User: The target is a SnoaL-like domain-containing protein from Streptomyces.

Target sequence: MRLTLTDPLSGTLHAFLTRHTVQERNKALALALVESANRGEPCLLTALFAPDRPLLVCDSVLADGDHVALRLTATTGTAARCLFAEFRFDGEGRITEHHTTPRADAGPPAVTDHHPLPPAPRRPQGLAER

Starting binder: SSWRRPLRELKEEHMAREFTEEDLRKLKAFERELLAKREGLEEKKREYEKREGEMDARFQIRSIKAQIKLINGFLEVVRALRKKAEEALA

Folding the sequences together gives this model.
Amino acid sequence: MRLTLTDPLSGTLHAFLTRHTVQERNKALALALVESANRGEPCLLTALFAPDRPLLVCDSVLADGDHVALRLTATTGTAARCLFAEFRFDGEGRITEHHTTPRADAGPPAVTDHHPLPPAPRRPQGLAER
Amino acid sequence: SSWRRPLRELKEEHMAREFTEEDLRKLKAFERELLAKREGLEEKKREYEKREGEMDARFQIRSIKAQIKLINGFLEVVRALRKKAEEALA
């Protein structure tokens, strides 16, 4: 919060504006990615699912500070999966970090590098156990 | 949307306060600040609209529209508080 706000009313109004403006910006950018992926346009989210082209439904969106989390249902044919996509934004609204849990690839078999030990991802993204 | 209920609660919390002349001055100043922010966003949106064929510009336009919607809701609350303060101090 800004140290120049000494009036409780003024401080409250500025805190609200600061917090929610950034959060609304970031949520809108994340939802635009989902829409672009569903339109078949090249974007960050389309690249994460390649070569698959699931239909994505955003079930919930949450923002906290510079982070946005989406809960998605990804449907390919008759199969549906629940996924969480997380994004971090810079002050300019650019995505600087992203993570999908469980992974958005076609499956663990031959498509992925068998990962089980990617060197220090931010959190084990493929380990979305309980 | 996620800001509407917190905004309503903010309004209700402050509608019953004892307003001072300083509160009124600050509400007027904040209203002007919101209007200036909205105009800046409108100008930025117009710049992106000149590039409407670019995907990044379309993303920014959507983001700016969401921010303007929030500012418009916030302006409604600030104006209501200003009117209440004017009535209380008249």
């Amino acid at each position: 919060m800004r140290l120049t706000l000494t009036d409780p009313l003024s401080g409250t109004l500025h805190a609200f504006l600061t917090r929610h403006t950034v959060q609304e910006r970031n949520k809108a950018l994340a939802l635009a990615l989902v829409e672009s992926a569903n339109r078949g346009e090249p974007c960050l989210l389309t690249a994460l699912f390649a070569p698959d082209r699931p239909l994505l439904v955003c079930d919930s969106v949450l923002a906290d500070g510079d982070h946005v989390a989406l809960r998605l249902t990804a449907t390919t044919g008759t199969a549906a999966r629940c996924l969480f996509a997380e994004f971090r934004f810079d002050g300019e609204g650019r995505i600087t970090e992203h993570h999908t849990t469980p992974r958005a690839d076609a499956g663990p078999p031959a498509v992925t590098d068998h990962h089980p030990l990617p060197p220090a991802p931010r959190r084990p993204q493929g380990l979305a156990e309980r | 949307s996620s800001w509407r209920r917190p905004l309503r609660e903010l309004k209700e919390e402050h509608m019953a306060r004892e307003f001072t002349e300083e509160d009124l001055r600050k509400l007027k100043a904040f209203e002007r600040e919101l209007l200036a922010k909205r105009e800046g966003l409108e100008e930025k949106k117009r710049e992106y609209e000149k590039r409407e064929g670019e995907m990044d510009a379309r993303f920014q336009i959507r983001s700016i529209k969401a921010q303007i919607k929030l500012i418009n809701g916030f302006l409604e609350v600030v104006r209501a508080l200003r009117k209440k303060a004017e009535e209380a101090l008249a």

Model: All structures and binding outcomes here are computer predictions, not measurements.

User: Binder Phe59 lies against target Ala32, Leu33 and Ser36, and binder Ser63 against Leu29. Is the predicted effect of p.Phe59Ala/p.Ser63Phe on affinity positive, negative or null?

Model: Strongly negative, with no reliable bound structure. Moving the ring along the helix may both empty one site and crowd another.

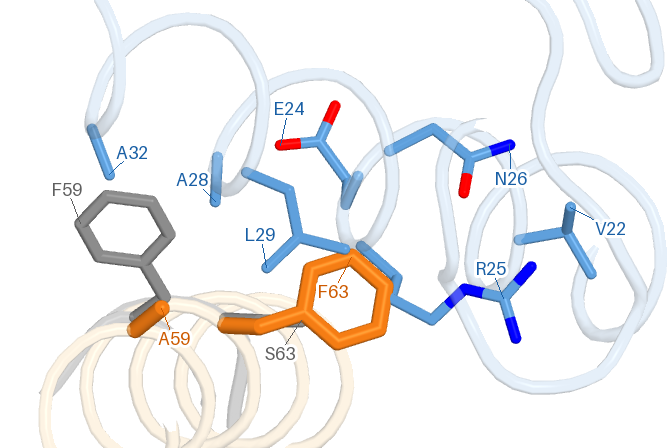
Mutations p.Phe59Ala/p.Ser63Phe on the parent pose near target Leu29 and Ala32, with old side chains gray, new ones orange and target residues blue. The close-ups each come from a single predicted structure, whose polar contacts are dashed; only those that persist from model to model count as bonds in the text.

User: Binder Leu34 contacts target Leu17, and Met55 contacts Glu41. Is p.Leu34Ala/p.Met55Gln expected to lose or gain affinity?

Model: It gains predicted affinity and becomes the parent sequence, the base for further mutations. Ala34 only grazes Leu17, while Gln55 hydrogen-bonds to the backbone of target Pro42. An amide may suit this polar loop better than methionine, though either mutation could be responsible.

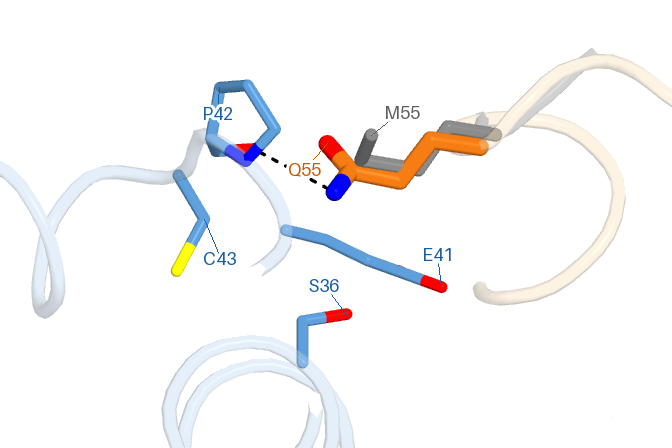
Mutation p.Met55Gln beside target Ser36, Glu41 and Pro42.

User: Binder Ala66 just brushes target Glu24 and Ala28. Does p.Ala66Leu give better modelled affinity?

Model: No, far poorer, and the binder has no dependable placement. The gap between the helices is probably too narrow for leucine.

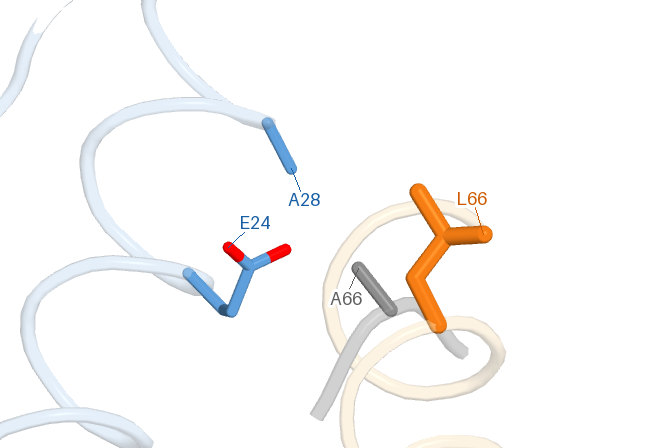
Mutation p.Ala66Leu on the parent pose near target Glu24 and Ala28.

User: Binder Leu7 rests on target Phe16, while Leu27 skims Leu9 and Leu13. Does p.Leu7Ala/p.Leu27Phe weaken or strengthen the predicted grip?

Model: It weakens it greatly, leaving the complex uncertain. Alanine may uncover Phe16, or the new ring may not fit.

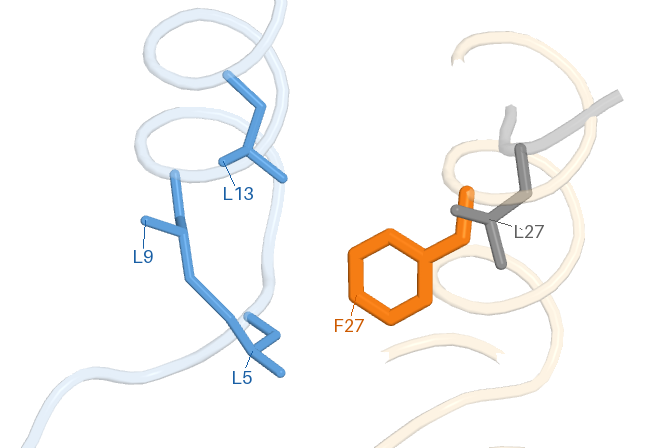
Mutation p.Leu27Phe near target Leu5, Leu9 and Leu13.

User: Binder Gln67 touches target Thr21 and Arg25, and Phe74 covers Leu13, Phe16 and Leu17. Does p.Gln67Asp/p.Phe74Asp make a stronger partner in the model?

Model: No, a much weaker one, without a credible pose. Burying a carboxylate against that hydrophobic patch is probably costly, although Asp67 may contribute.

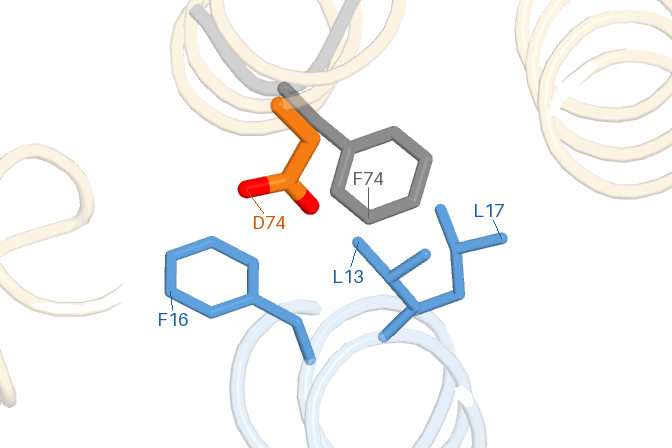
Mutation p.Phe74Asp on the parent pose against target Leu13, Phe16 and Leu17.

User: Binder Arg17 pairs with target Asp7 and touches Leu9, while Phe59 meets Ala32, Leu33 and Ser36. Does p.Arg17Tyr/p.Phe59Tyr enhance predicted binding?

Model: No, it sharply reduces it, and no clear binding mode emerges. Tyr17 cannot keep the salt bridge, and Tyr59 brings a hydroxyl to a largely nonpolar site; either could hurt.

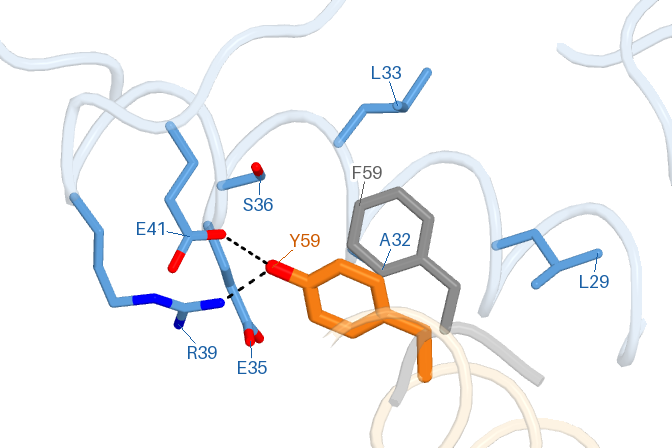
Mutation p.Phe59Tyr near target Ala32, Leu33 and Ser36.

User: Binder Phe30 sits against target Ser10, Leu13, His14 and Leu17, and Lys37 also reaches Leu17. What is the computed effect of p.Phe30Tyr/p.Lys37Arg on affinity?

Model: Strongly negative, with the pose unresolved. Both mutations are conservative, but the snug site around position 30 may not accept a hydroxyl.

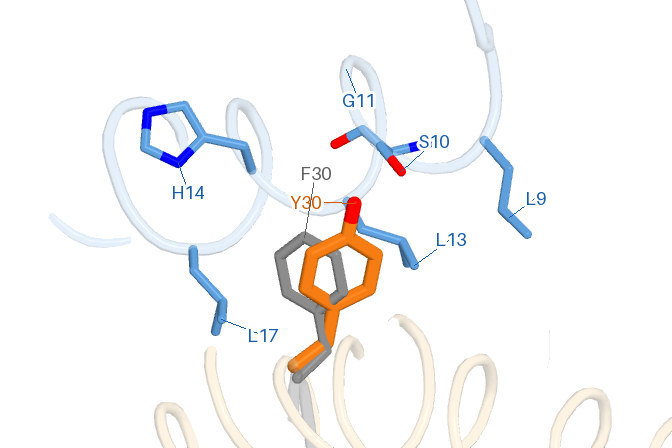
Mutation p.Phe30Tyr on the parent pose among target Ser10, Leu13, His14 and Leu17.

User: Binder Ser2 hydrogen-bonds to target Glu24 and Lys27. Ser63 bonds to the backbone of target Arg25 and touches Leu29. Does p.Ser2Asp/p.Ser63Phe lose or gain predicted affinity?

Model: It loses a great deal, and its placement is unreliable. Both Phe63 variants fare badly, suggesting crowding, though Asp2 could also repel Glu24.

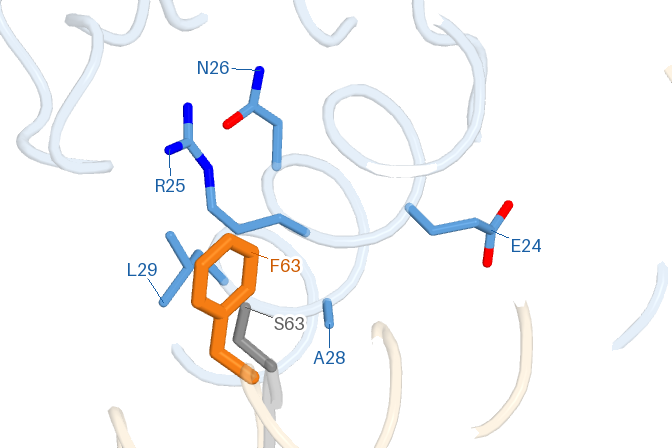
Mutation p.Ser63Phe on the parent pose near target Arg25, Ala28 and Leu29.

User: Binder Phe30 contacts target Ser10, Leu13, His14 and Leu17, and Ala34 hardly reaches Leu17. Does p.Phe30Met/p.Ala34Leu give better expected affinity?

Model: No, far poorer, with no convincing complex. The starting binder already accommodates Leu34, so losing the ring is the likelier cause.

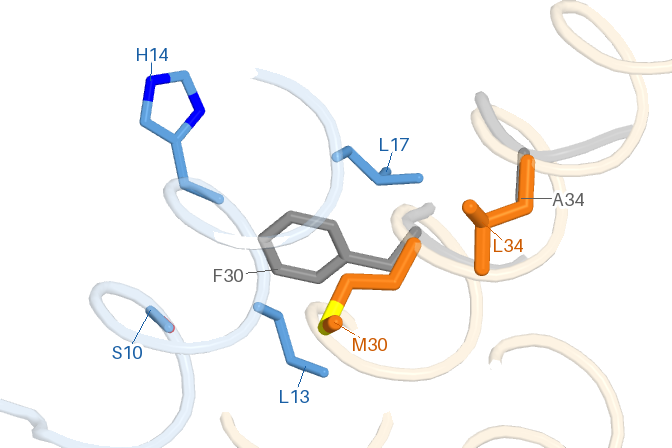
Mutations p.Phe30Met/p.Ala34Leu on the parent pose near target Leu13, His14 and Leu17.

User: Binder Arg62 lies over target Ala32 and forms a salt bridge with Glu35, while Gln67 meets Thr21 and Arg25. Does p.Arg62Gln/p.Gln67Ser weaken or strengthen the modelled grip?

Model: It weakens it severely, and the pose becomes doubtful. Losing the charge pair or shortening residue 67 could explain this.

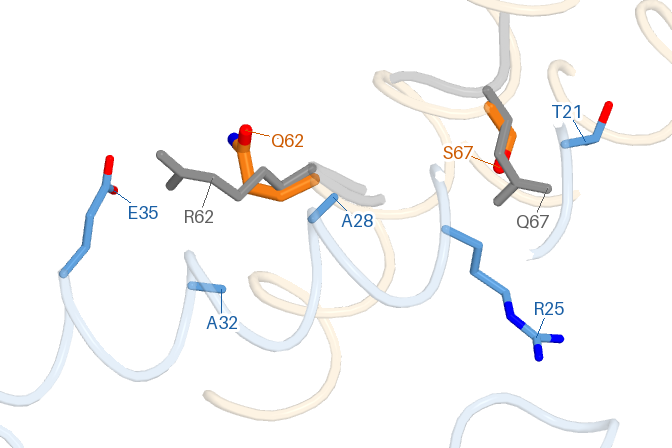
Mutations p.Arg62Gln/p.Gln67Ser on the parent pose near target Thr21, Arg25, Ala32 and Glu35.

User: Binder Glu33 leans on target Leu17. Is p.Glu33Gly predicted to make a stronger partner?

Model: No, a far weaker one, with no settled pose. One lost contact hardly explains that; glycine may destabilize the binder's second helix, which carries Phe30.

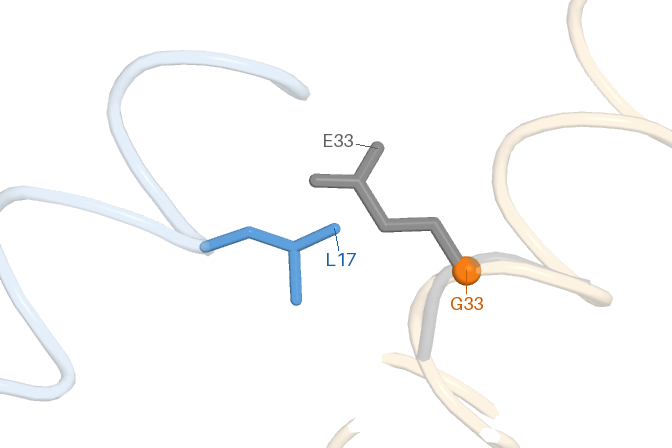
Mutation p.Glu33Gly on the parent pose beside target Leu17.

User: Binder Phe30 and Phe74 share target Leu13 and Leu17, and Phe74 also meets Phe16. Does p.Phe30Asn/p.Phe74Tyr enhance computed binding?

Model: No, it reduces it greatly, leaving no trustworthy structure. Both mutations add polar groups to a patch that seems to prefer hydrocarbon.

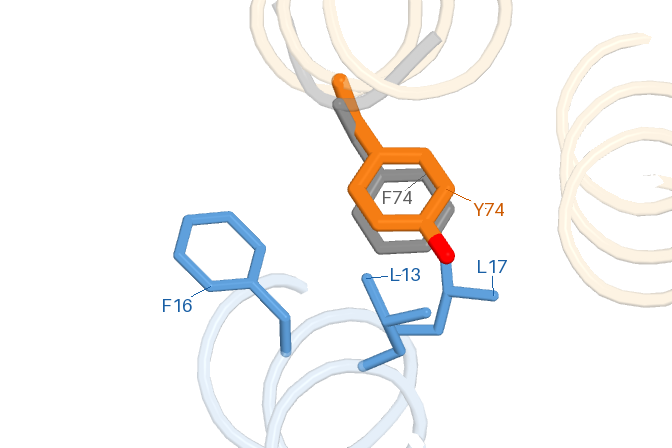
Mutation p.Phe74Tyr on the parent pose against target Leu13, Phe16 and Leu17.

User: With binder Phe74 spanning target Leu13, Phe16 and Leu17, is the predicted effect of p.Phe74Val alone positive, negative or null?

Model: Strongly negative. Valine reaches only Phe16, the binder shifts, and its Arg62 comes off target Ala32. Being hydrophobic is apparently not enough here without the ring's breadth.

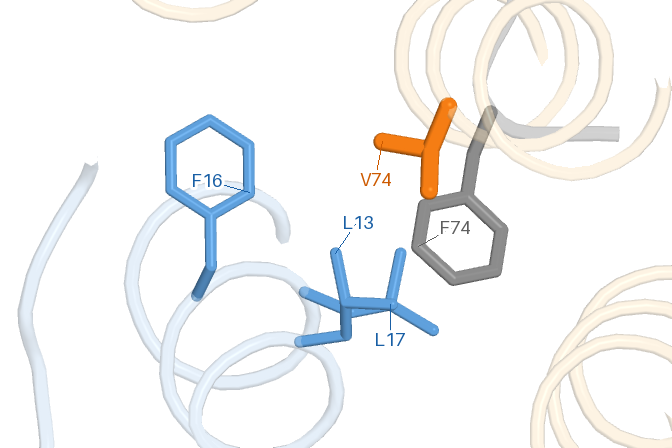
Mutation p.Phe74Val near target Leu13, Phe16 and Leu17.

User: Binder Pro6 touches target Phe16, and Phe59 touches Ala32, Leu33 and Ser36. Does p.Pro6Phe/p.Phe59Leu lose or gain modelled affinity?

Model: Neither, so the parent sequence stays. Phe6 contacts target Thr12 as well as Phe16, while Leu59 keeps only Ala32. The changes may offset each other, or position 59 may not need a ring.

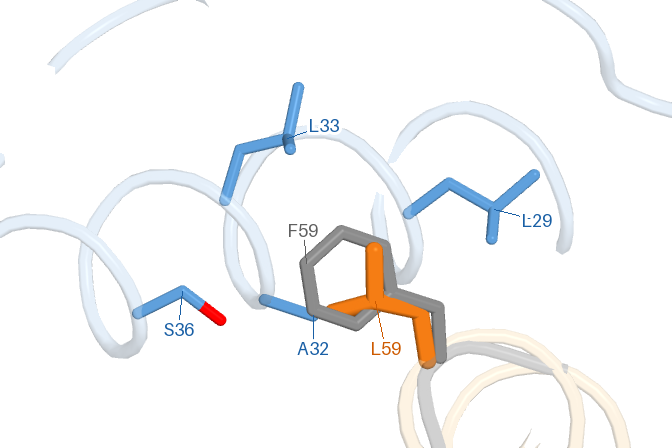
Mutation p.Phe59Leu near target Ala32, Leu33 and Ser36.

User: Binder Phe30 nestles among target Ser10, Leu13, His14 and Leu17. Does p.Phe30Met by itself give better predicted affinity?

Model: No, far poorer, without a reliable pose. This isolates position 30, where a flexible chain apparently cannot replace the flat, rigid ring.

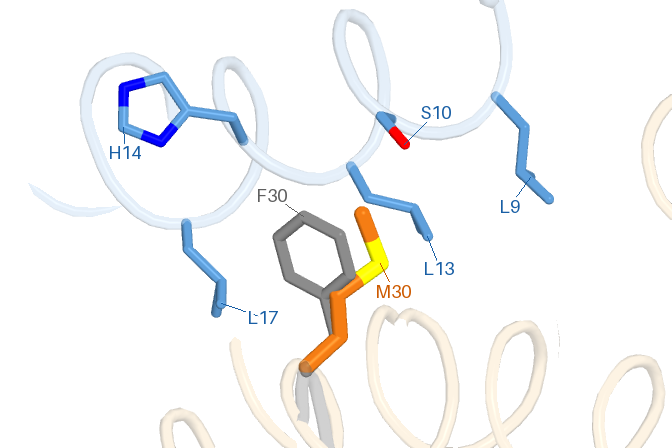
Mutation p.Phe30Met on the parent pose among target Ser10, Leu13, His14 and Leu17.

User: Binder Pro6 contacts only target Phe16. Does p.Pro6Glu weaken or strengthen the expected grip?

Model: It strengthens it in the model, and this becomes the parent sequence. Glu6 retains Phe16, forms a salt bridge with target Arg19 and hydrogen-bonds to His20. The acid probably complements this basic edge of the hydrophobic patch, and removing proline may also steady the binder's first helix.

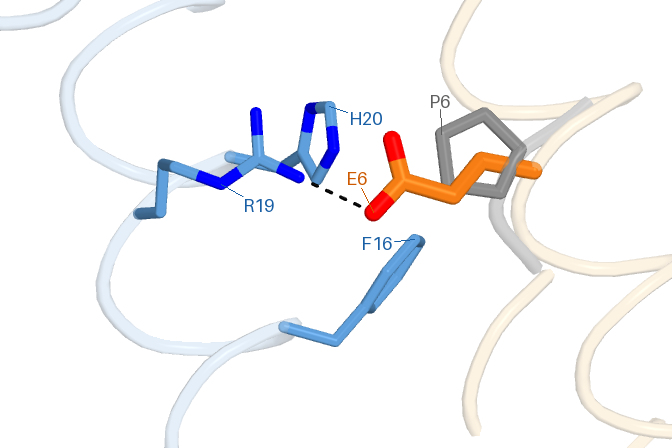
Mutation p.Pro6Glu beside target Phe16, Arg19 and His20, with the old binder laid onto the new pose.

User: Binder Phe59 rests on target Ala32, Leu33 and Ser36, and Ser63 on Leu29. Does p.Phe59Met/p.Ser63Val make a stronger partner in the prediction?

Model: Yes, a stronger one, and both mutations enter the parent sequence. Met59 keeps only Ala32, but Val63 fits against target Arg25, Ala28 and Leu29. Valine plausibly fills a space too small for phenylalanine, though its contribution cannot be separated from methionine's.

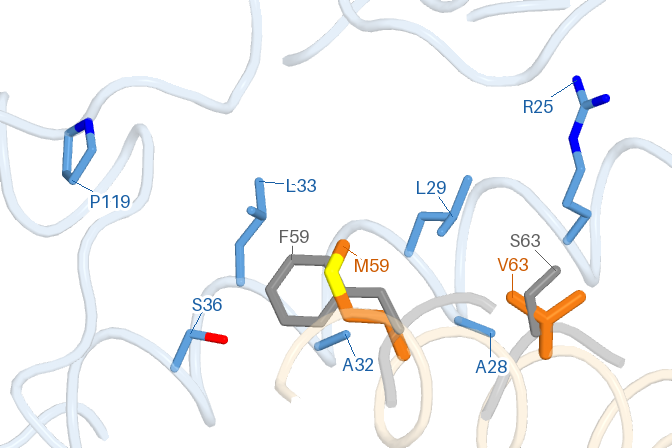
Mutations p.Phe59Met/p.Ser63Val against target Arg25, Ala28, Leu29 and Ala32.

User: Binder Arg17 touches target Leu9. Arg58 forms a salt bridge with target Glu41 and lies against Arg39 despite their like charges. Does p.Arg17Phe/p.Arg58Lys enhance predicted binding?

Model: No, it reduces it greatly. Neither new residue holds a stable target contact, and binder Gln55 loses its hydrogen bonds to target Ser36 and Pro42. Arginine's reach may matter at either position.

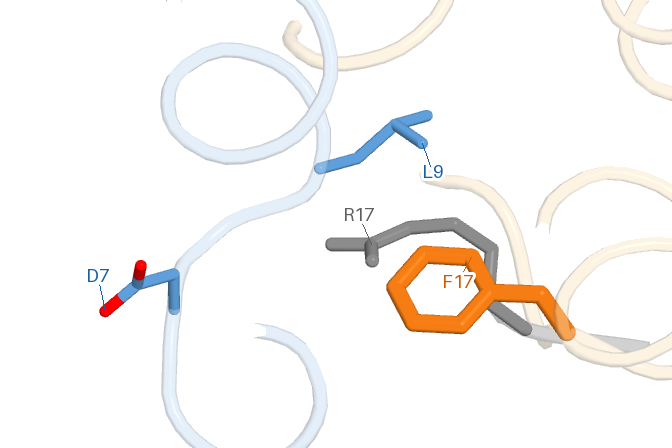
Mutation p.Arg17Phe near target Asp7 and Leu9.

User: Which design is best overall?

Model: The one carrying p.Pro6Glu/p.Leu34Ala/p.Met55Gln/p.Phe59Met/p.Ser63Val, which is predicted to bind far better than the start, with a confidently modelled interface.

Final binder: SSWRRELRELKEEHMAREFTEEDLRKLKAFEREALAKREGLEEKKREYEKREGEQDARMQIRVIKAQIKLINGFLEVVRALRKKAEEALA

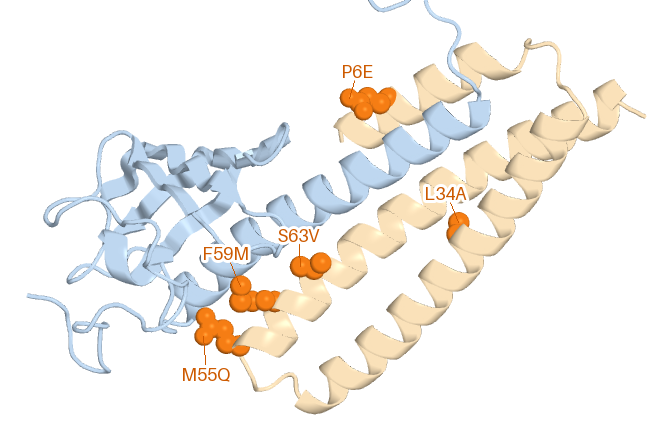
The final complex, with the target pale blue, the binder pale orange and side chains that differ from the start as orange spheres.

User: What does this target want from a binder?

Model: The predictions favor phenylalanine at binder positions 30 and 74, covering the target helix around Leu13, Phe16 and Leu17, with Leu7, Leu10 and Leu70 alongside. Against target Ala28, Leu29 and Ala32, they favor moderate hydrophobic side chains such as Met59 and Val63, and a small Ala66.

At the edges they favor matched polar partners: binder Glu6 for target Arg19 and His20, Gln55 for Ser36 and the Pro42 backbone, Arg58 for Glu41, and Arg62 for Glu35. Only Glu6 among these is supported by a single mutation.

The clearest things to avoid are methionine at 30, valine at 74, leucine at 66 and glycine at 33. Polar replacements for either central ring, phenylalanine at 63 and aromatics at 17 also look unfavorable, although that evidence comes only from paired mutations.